The target was the DUF2007 domain-containing protein from Marinitoga.

Target sequence: MWKILKSHINDFEAQMIKQLLESNGINVLLKAPKEIGIGSEFFGNGTIMNLYVNEEDYNVAKQILENREAE

Starting minibinder: SDDEVELPAAGESPEEKRARQRRAFRRILRRITRAAKEEGASEEELEEIAREAIHRRGVGDYQPKMMRYLRLLIRLLLAQQ

Modelled complex:
């Protein structure tokens, strides 16, 4: 089951996190929120994304991100 | 491939340009990851690879925060080693 790890992040941050997690063997799903409100005609930098991982990978994925963000 | 540079088509729309630049950014991310994990590149070498790739692909003016995100990725990748 897919579980949200990060919500309402920009496209660049989403792609970076996806690459980091996938390089650690964690499958990632990126989806734009159904209700972005401003529309989907965004520039690449303006696209808002939600990032999901499988439930079984959630804690590991969260720790990978938190270990560096705490600094 | 990670090294390919996609050229714009004649009459490219703003939406098509953004899509091409997103694809270019993904290729840069994969190149940096490969260099860190498979080639043993140092932090300084990874930053140079990133700068060169941004310049070669012409995406720096579209995505002004790109180097900041790439530096974050580099630090995270190196922290796992």
């Amino acid at each position: 089951m897919w579980k949200i790890l990060k919500s309402h992040i920009n496209d660049f941050e989403a792609q970076m996190i996806k690459q980091l997690l996938e390089s650690n063997g964690i499958n990632v799903l990126l989806k734009a929120p159904k209700e972005i409100g401003i529309g989907s005609e965004f520039f690449g930098n303006g696209t808002i994304m939600n990032l999901y991982v499988n439930e079984e990978d959630y804690n590991v994925a969260k720790q990978i991100l938190e270990n560096r963000e705490a600094e | 491939s990670d090294d390919e540079v996609e050229l714009p088509a004649a009459g490219e729309s703003p939406e098509e340009k953004r899509a091409r630049q997103r694809r270019a950014f993904r290729r840069i991310l994969r190149r940096i990851t490969r260099a860190a994990k498979e080639e043993g590149a140092s932090e300084e070498e990874l930053e140079e690879i990133a700068r060169e790739a941004i310049h070669r692909r012409g995406v720096g003016d579209y995505q002004p925060k790109m180097m900041r995100y790439l530096r974050l990725l580099i630090r995270l990748l190196l922290a796992q080693q």

All structures here were modeled, and the effects on binding are estimates that no experiment has checked.

## Round 1: Position 21

Gln21Ala, in the binder's first helix, was predicted to weaken binding. Neither the starting design nor this variant could be placed reliably on the target, so no contact explained the cost of shortening the side chain. The start remained the best design so far.

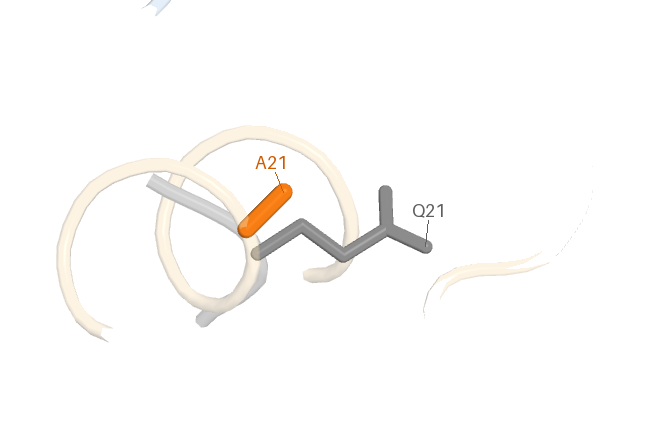
Gln21Ala, with the old side chain gray and the new one orange; target residues, blue in close-ups, are too distant to appear here. Here and below, any dashes link polar atoms that lie close in one sampled model; the discussion ignores those that don't recur across predictions.

## Round 2: Positions 18, 22 and 73

Arg18Tyr/Arg22Thr/Leu73Ile gave lower predicted affinity than the start. It removed two positive charges from helix 1 and put a β-branched residue in helix 3. With the binding mode still uncertain, no individual change could be blamed, and all were dropped.

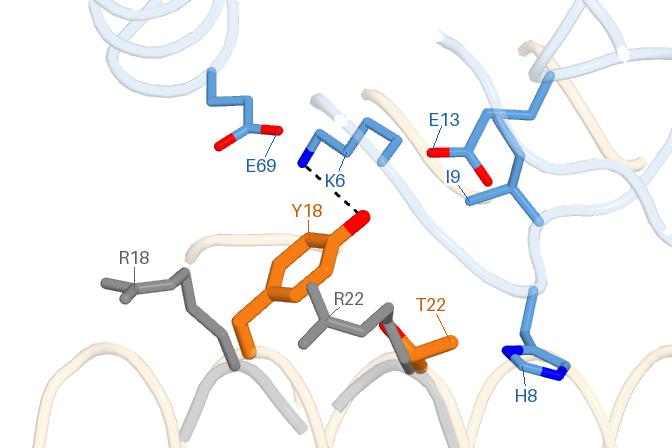
Arg18Tyr/Arg22Thr with target Lys6, His8, Ile9, Glu13 and Glu69.

## Round 3: Position 63

With Gln63Tyr, predicted affinity was lower. Exchanging an amide for an aromatic ring in helix 3 produced no dependable docking geometry, and the glutamine stayed.

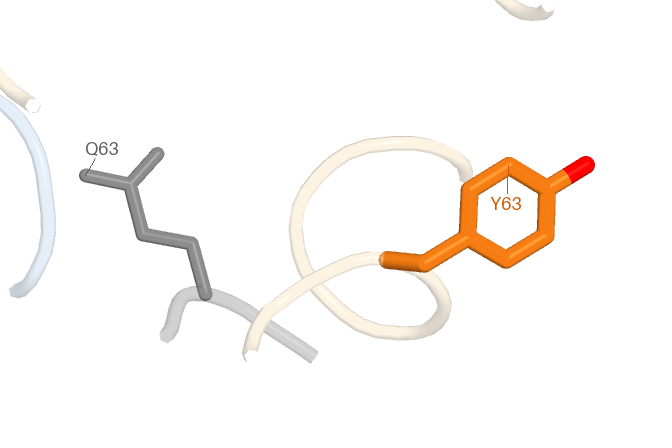
Gln63Tyr, with no target residue near enough to draw.

## Round 4: Positions 25, 30 and 76

Phe25Met/Arg30Lys/Leu76Tyr was predicted to weaken binding and was set aside. Helix 1 lost a ring but kept its charge, while helix 3 gained a bulkier, more polar side chain. The complex was too uncertain to show what mattered.

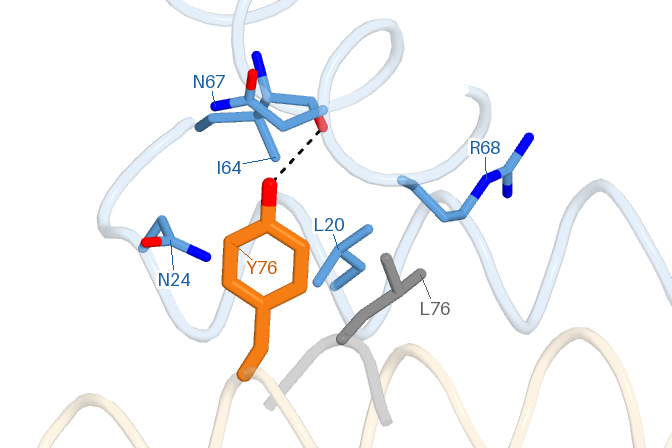
Leu76Tyr with target Leu20, Asn24, Ile64, Asn67 and Arg68.

## Round 5: Position 62

Tyr62Thr lowered predicted affinity relative to the start. Threonine kept a hydroxyl at this helix 3 position but offered much less surface to bury. That may have contributed, though there were no trustworthy contacts to check. The tyrosine was retained.

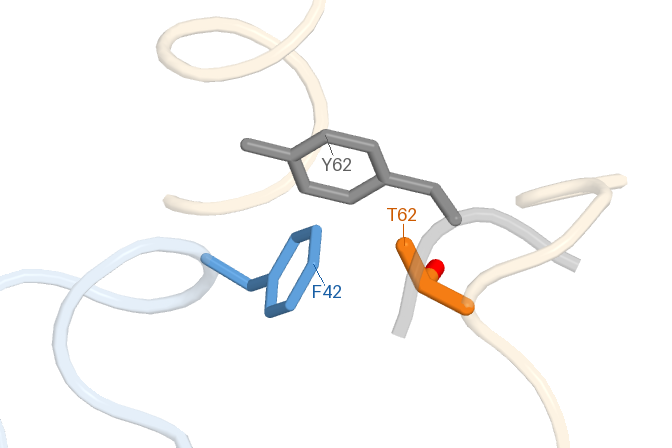
Tyr62Thr with target Phe42.

## Round 6: Positions 22, 62 and 73

For Arg22Lys/Tyr62Val/Leu73Pro, the prediction was weaker binding. Proline lacks a backbone amide hydrogen and could have disturbed helix 3, but it came with other changes and the binder's placement was unresolved. None was kept.

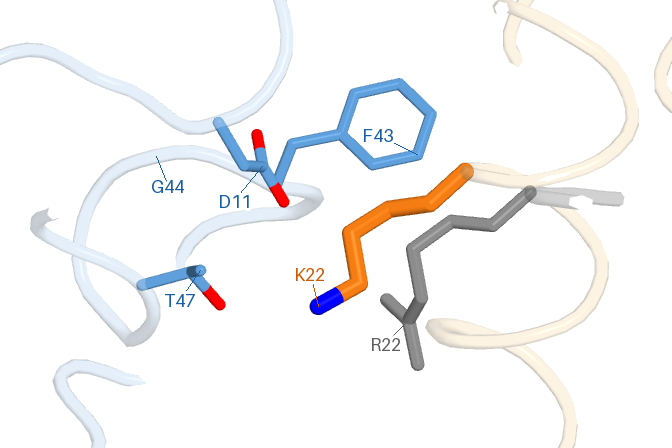
Arg22Lys with target Asp11, Phe43, Gly44 and Thr47.

## Round 7: Position 22

Arg22Lys alone was predicted to weaken binding relative to the start. Since the charge was conserved, arginine's longer reach or flat guanidinium group may have mattered at this helix 1 site, although no reliable complex confirmed it. Arginine stayed.

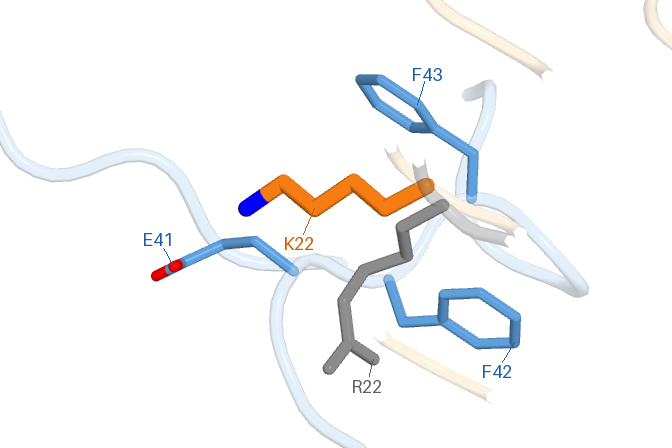
Arg22Lys with target Glu41, Phe42 and Phe43.

## Round 8: Positions 22, 25 and 63

Arg22Tyr/Phe25Ile/Gln63Glu had lower predicted affinity and was discarded. Helix 1 lost a positive charge and traded phenylalanine for a smaller branched residue, while helix 3 gained an acid. The docking remained ambiguous, leaving the cause open.

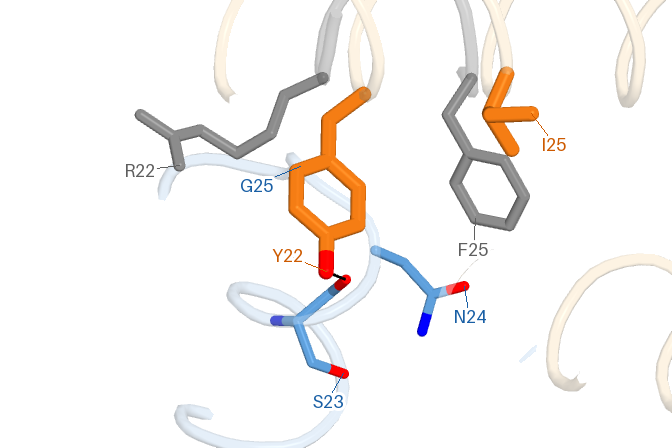
Arg22Tyr/Phe25Ile with target Ser23, Asn24 and Gly25.

## Round 9: Position 69

Tyr69Thr was predicted to weaken binding and was not carried forward. Removing a broad aromatic face from helix 3 was a plausible cause, but neither design sat definitely enough on the target to compare contacts.

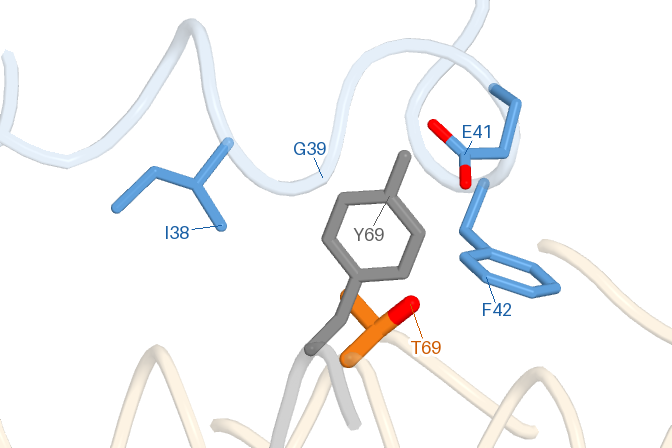
Tyr69Thr with target Ile38, Gly39, Glu41 and Phe42.

## Round 10: Positions 30, 63 and 77

After Arg30Gln/Gln63Ile/Leu77Val, predicted affinity was lower. The changes removed a charge from helix 1 and added β-branched residues, generally less favorable in helices, to helix 3. No credible interface emerged to explain the result, and the start was still the best design so far.

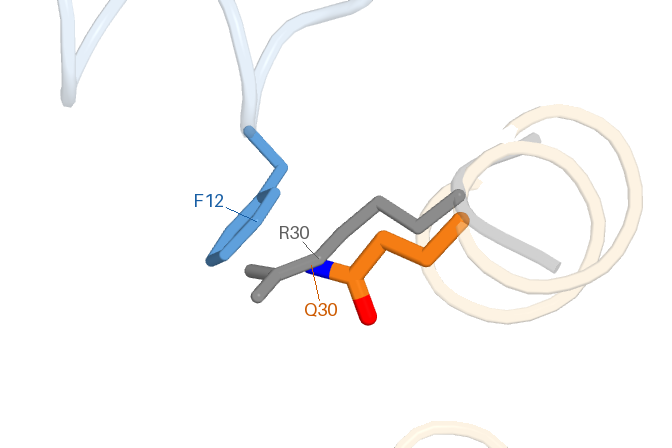
Arg30Gln with target Phe12.

## Round 11: Position 26

Arg26Ile was predicted to strengthen binding greatly. The binder now took up a well-defined position, with Ile26 of helix 1 resting against target Gln15. A compact hydrocarbon side chain can cover glutamine's methylene groups without burying a charge, which may have helped this particular sequence settle. That modest contact hardly explained so large a gain, however, and the arginine had no reliable contacts for comparison. This variant became the best design so far.

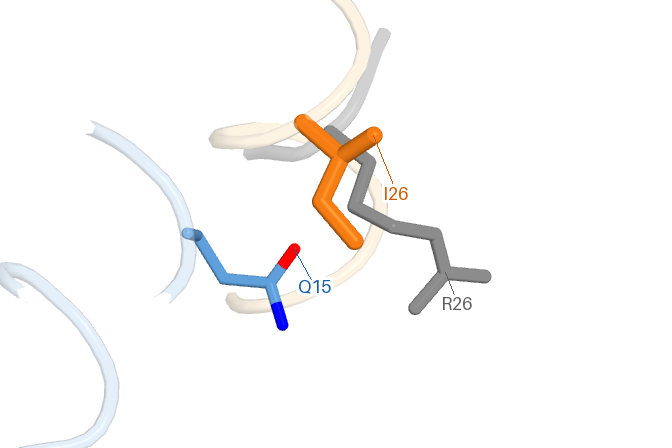
Arg26Ile with target Gln15.

## Round 12: Positions 15, 22 and 25

Added to the Ile26 design, Glu15Phe/Arg22Tyr/Phe25Ile made predicted affinity much lower. Beforehand, binder Glu15 had only grazed target Phe42, but binder Arg22 had formed a salt bridge with target Asp11, and binder Phe25 had lain against target Phe12 and Gln15. Afterward the defined binding mode was gone. Tyrosine cannot supply the positive charge, and isoleucine covers less than a phenyl ring, so either loss could have been responsible. All three helix 1 changes were dropped.

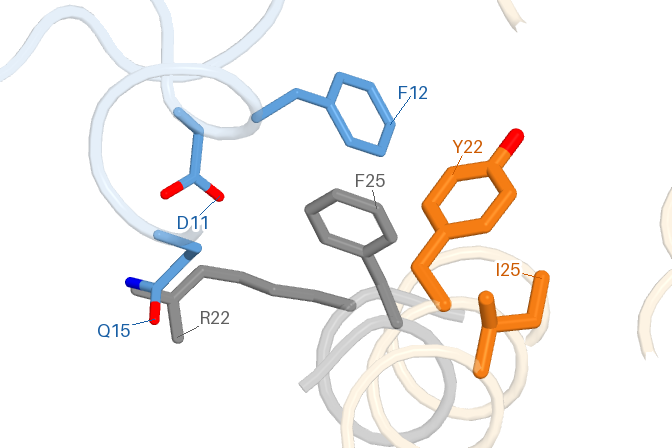
Arg22Tyr/Phe25Ile with target Asp11, Phe12 and Gln15.

## Round 13: Position 37

Lys37Arg was predicted to weaken binding sharply. The helix 1 lysine had leaned on target Ser23 and hydrogen-bonded to both its side chain and its backbone. With arginine, the binder could no longer be placed with confidence. The larger head group may have fitted this polar site less well in this background, but the contacts did not account for the size of the drop. The Ile26 design stood.

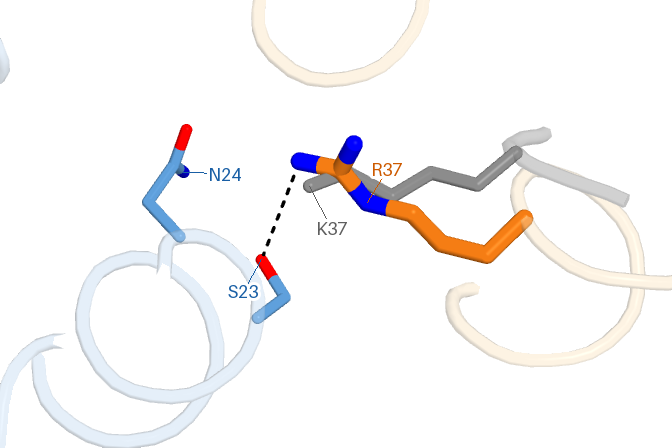
Lys37Arg with target Ser23 and Asn24.

## Round 14: Positions 21, 37 and 73

With Gln21Ala/Lys37Arg/Leu73Phe, predicted affinity was higher than for the Ile26 design. In helix 1, Gln21 had made no consistent contact, whereas Ala21 sat against target Phe12. In helix 3, Phe73 kept the leucine's contacts with target Met16 and Leu20 and also reached Gln19. Binder Arg37 retained only the backbone hydrogen bond to target Ser23.

The interface adjusted elsewhere too. Binder Arg18 gained a salt bridge to target Asp11 and contact with Phe12, and binder Phe25 reached target Met16. Packing was lost between binder Thr33 and target Gln19, and between binder Tyr69 and target Met16.

Perhaps alanine let helix 1 nestle around the target's ring while phenylalanine covered more of its hydrophobic patch. Gln21Ala and Lys37Arg had each lowered predicted affinity in earlier backgrounds, but Leu73Phe was never tried alone, so the credit belonged to the combination. All three changes entered the best design so far.

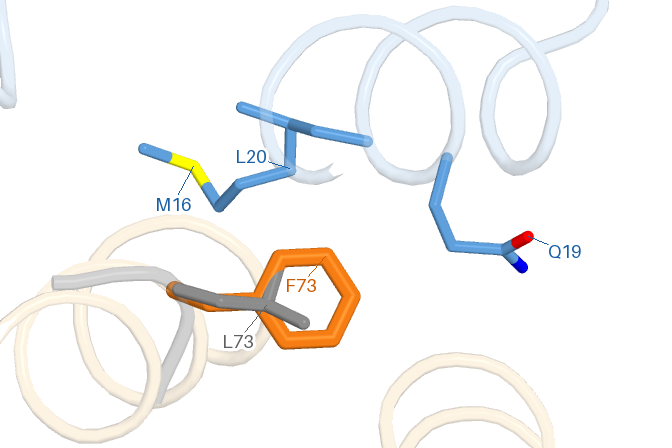
Leu73Phe with target Met16, Gln19 and Leu20.

## Round 15: Position 26

The reversion Ile26Arg left predicted affinity essentially unchanged. Arginine lay against target Gln15 as isoleucine had, presumably using its aliphatic stem. The changes from round 14 had apparently made the interface less dependent on this position. With nothing gained, isoleucine was kept.

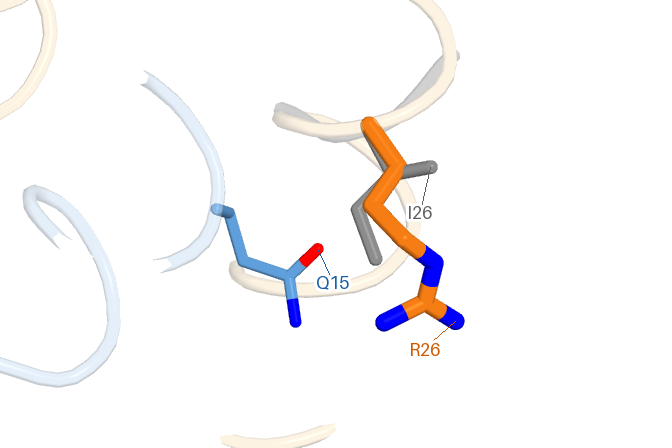
Ile26Arg with target Gln15.

## Round 16: Positions 25, 37 and 69

Phe25Arg/Arg37Leu/Tyr69Asn was predicted to weaken binding severely. Binder Phe25 had spanned target Phe12, Gln15 and Met16, binder Tyr69 had covered target Phe12 and Glu13, and binder Arg37 had hydrogen-bonded to the backbone of target Ser23. The variant had no dependable binding mode. Replacing both rings with polar groups probably stripped cover from target Phe12, and leucine's side chain could not donate the hydrogen bond, but these effects were not separated. The changes were discarded.

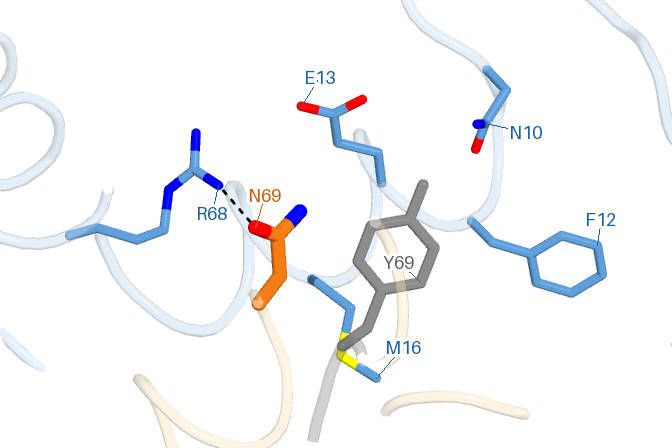
Tyr69Asn with target Asn10, Phe12, Glu13, Met16 and Arg68.

## The final design and the target's preferences

The best design overall came from round 14. It carried Gln21Ala/Arg26Ile/Lys37Arg/Leu73Phe, with a confidently modeled interface and far higher predicted affinity than the start.

Final sequence: SDDEVELPAAGESPEEKRARARRAFIRILRRITRAAREEGASEEELEEIAREAIHRRGVGDYQPKMMRYLRLFIRLLLAQQ

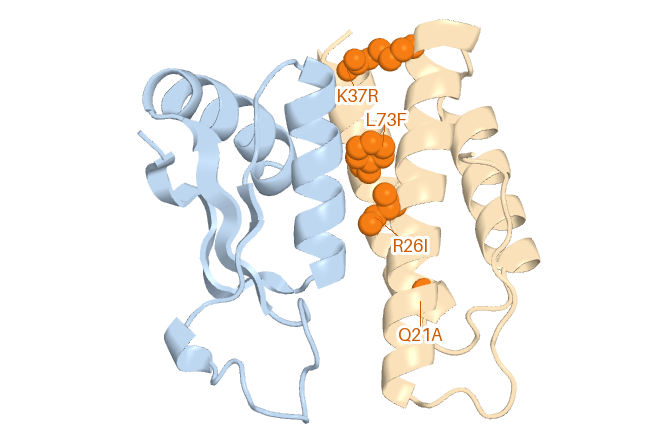
The final complex, with the target pale blue, the binder pale orange and side chains that differ from the start as orange spheres.

The predictions favored a binder that laid helices 1 and 3 over the hydrophobic strip formed by target Phe12, Met16 and Leu20. The binder surrounded target Phe12 with a small Ala21, the aromatic Phe25, Tyr62 and Tyr69, and the long side chains of Arg18, Arg22, Lys65 and Met66. Farther along, nonpolar binder residues Leu29, Leu72, Phe73, Leu76 and Leu77 covered the patch formed by target Met16 and Leu20.

Around that core, the models favored complementary polar groups. Binder Arg18 and Arg22 paired with target Asp11, and binder Arg75 with target Glu71, while binder Thr33 and Arg37 hydrogen-bonded to target Gln19 and Ser23, respectively. Some preferences depended on context. Isoleucine at binder position 26 helped greatly at first, yet arginine served about as well in the final background, and Arg37 was tolerated only alongside Ala21 and Phe73.

The predictions argued against replacing binder Arg22, even with lysine, or giving up the rings at positions 25, 62 and 69, although position 25 was only ever changed in combination. Overall, they favored aromatic and aliphatic cover for the target's hydrophobic strip, with arginines meeting the acids at either end.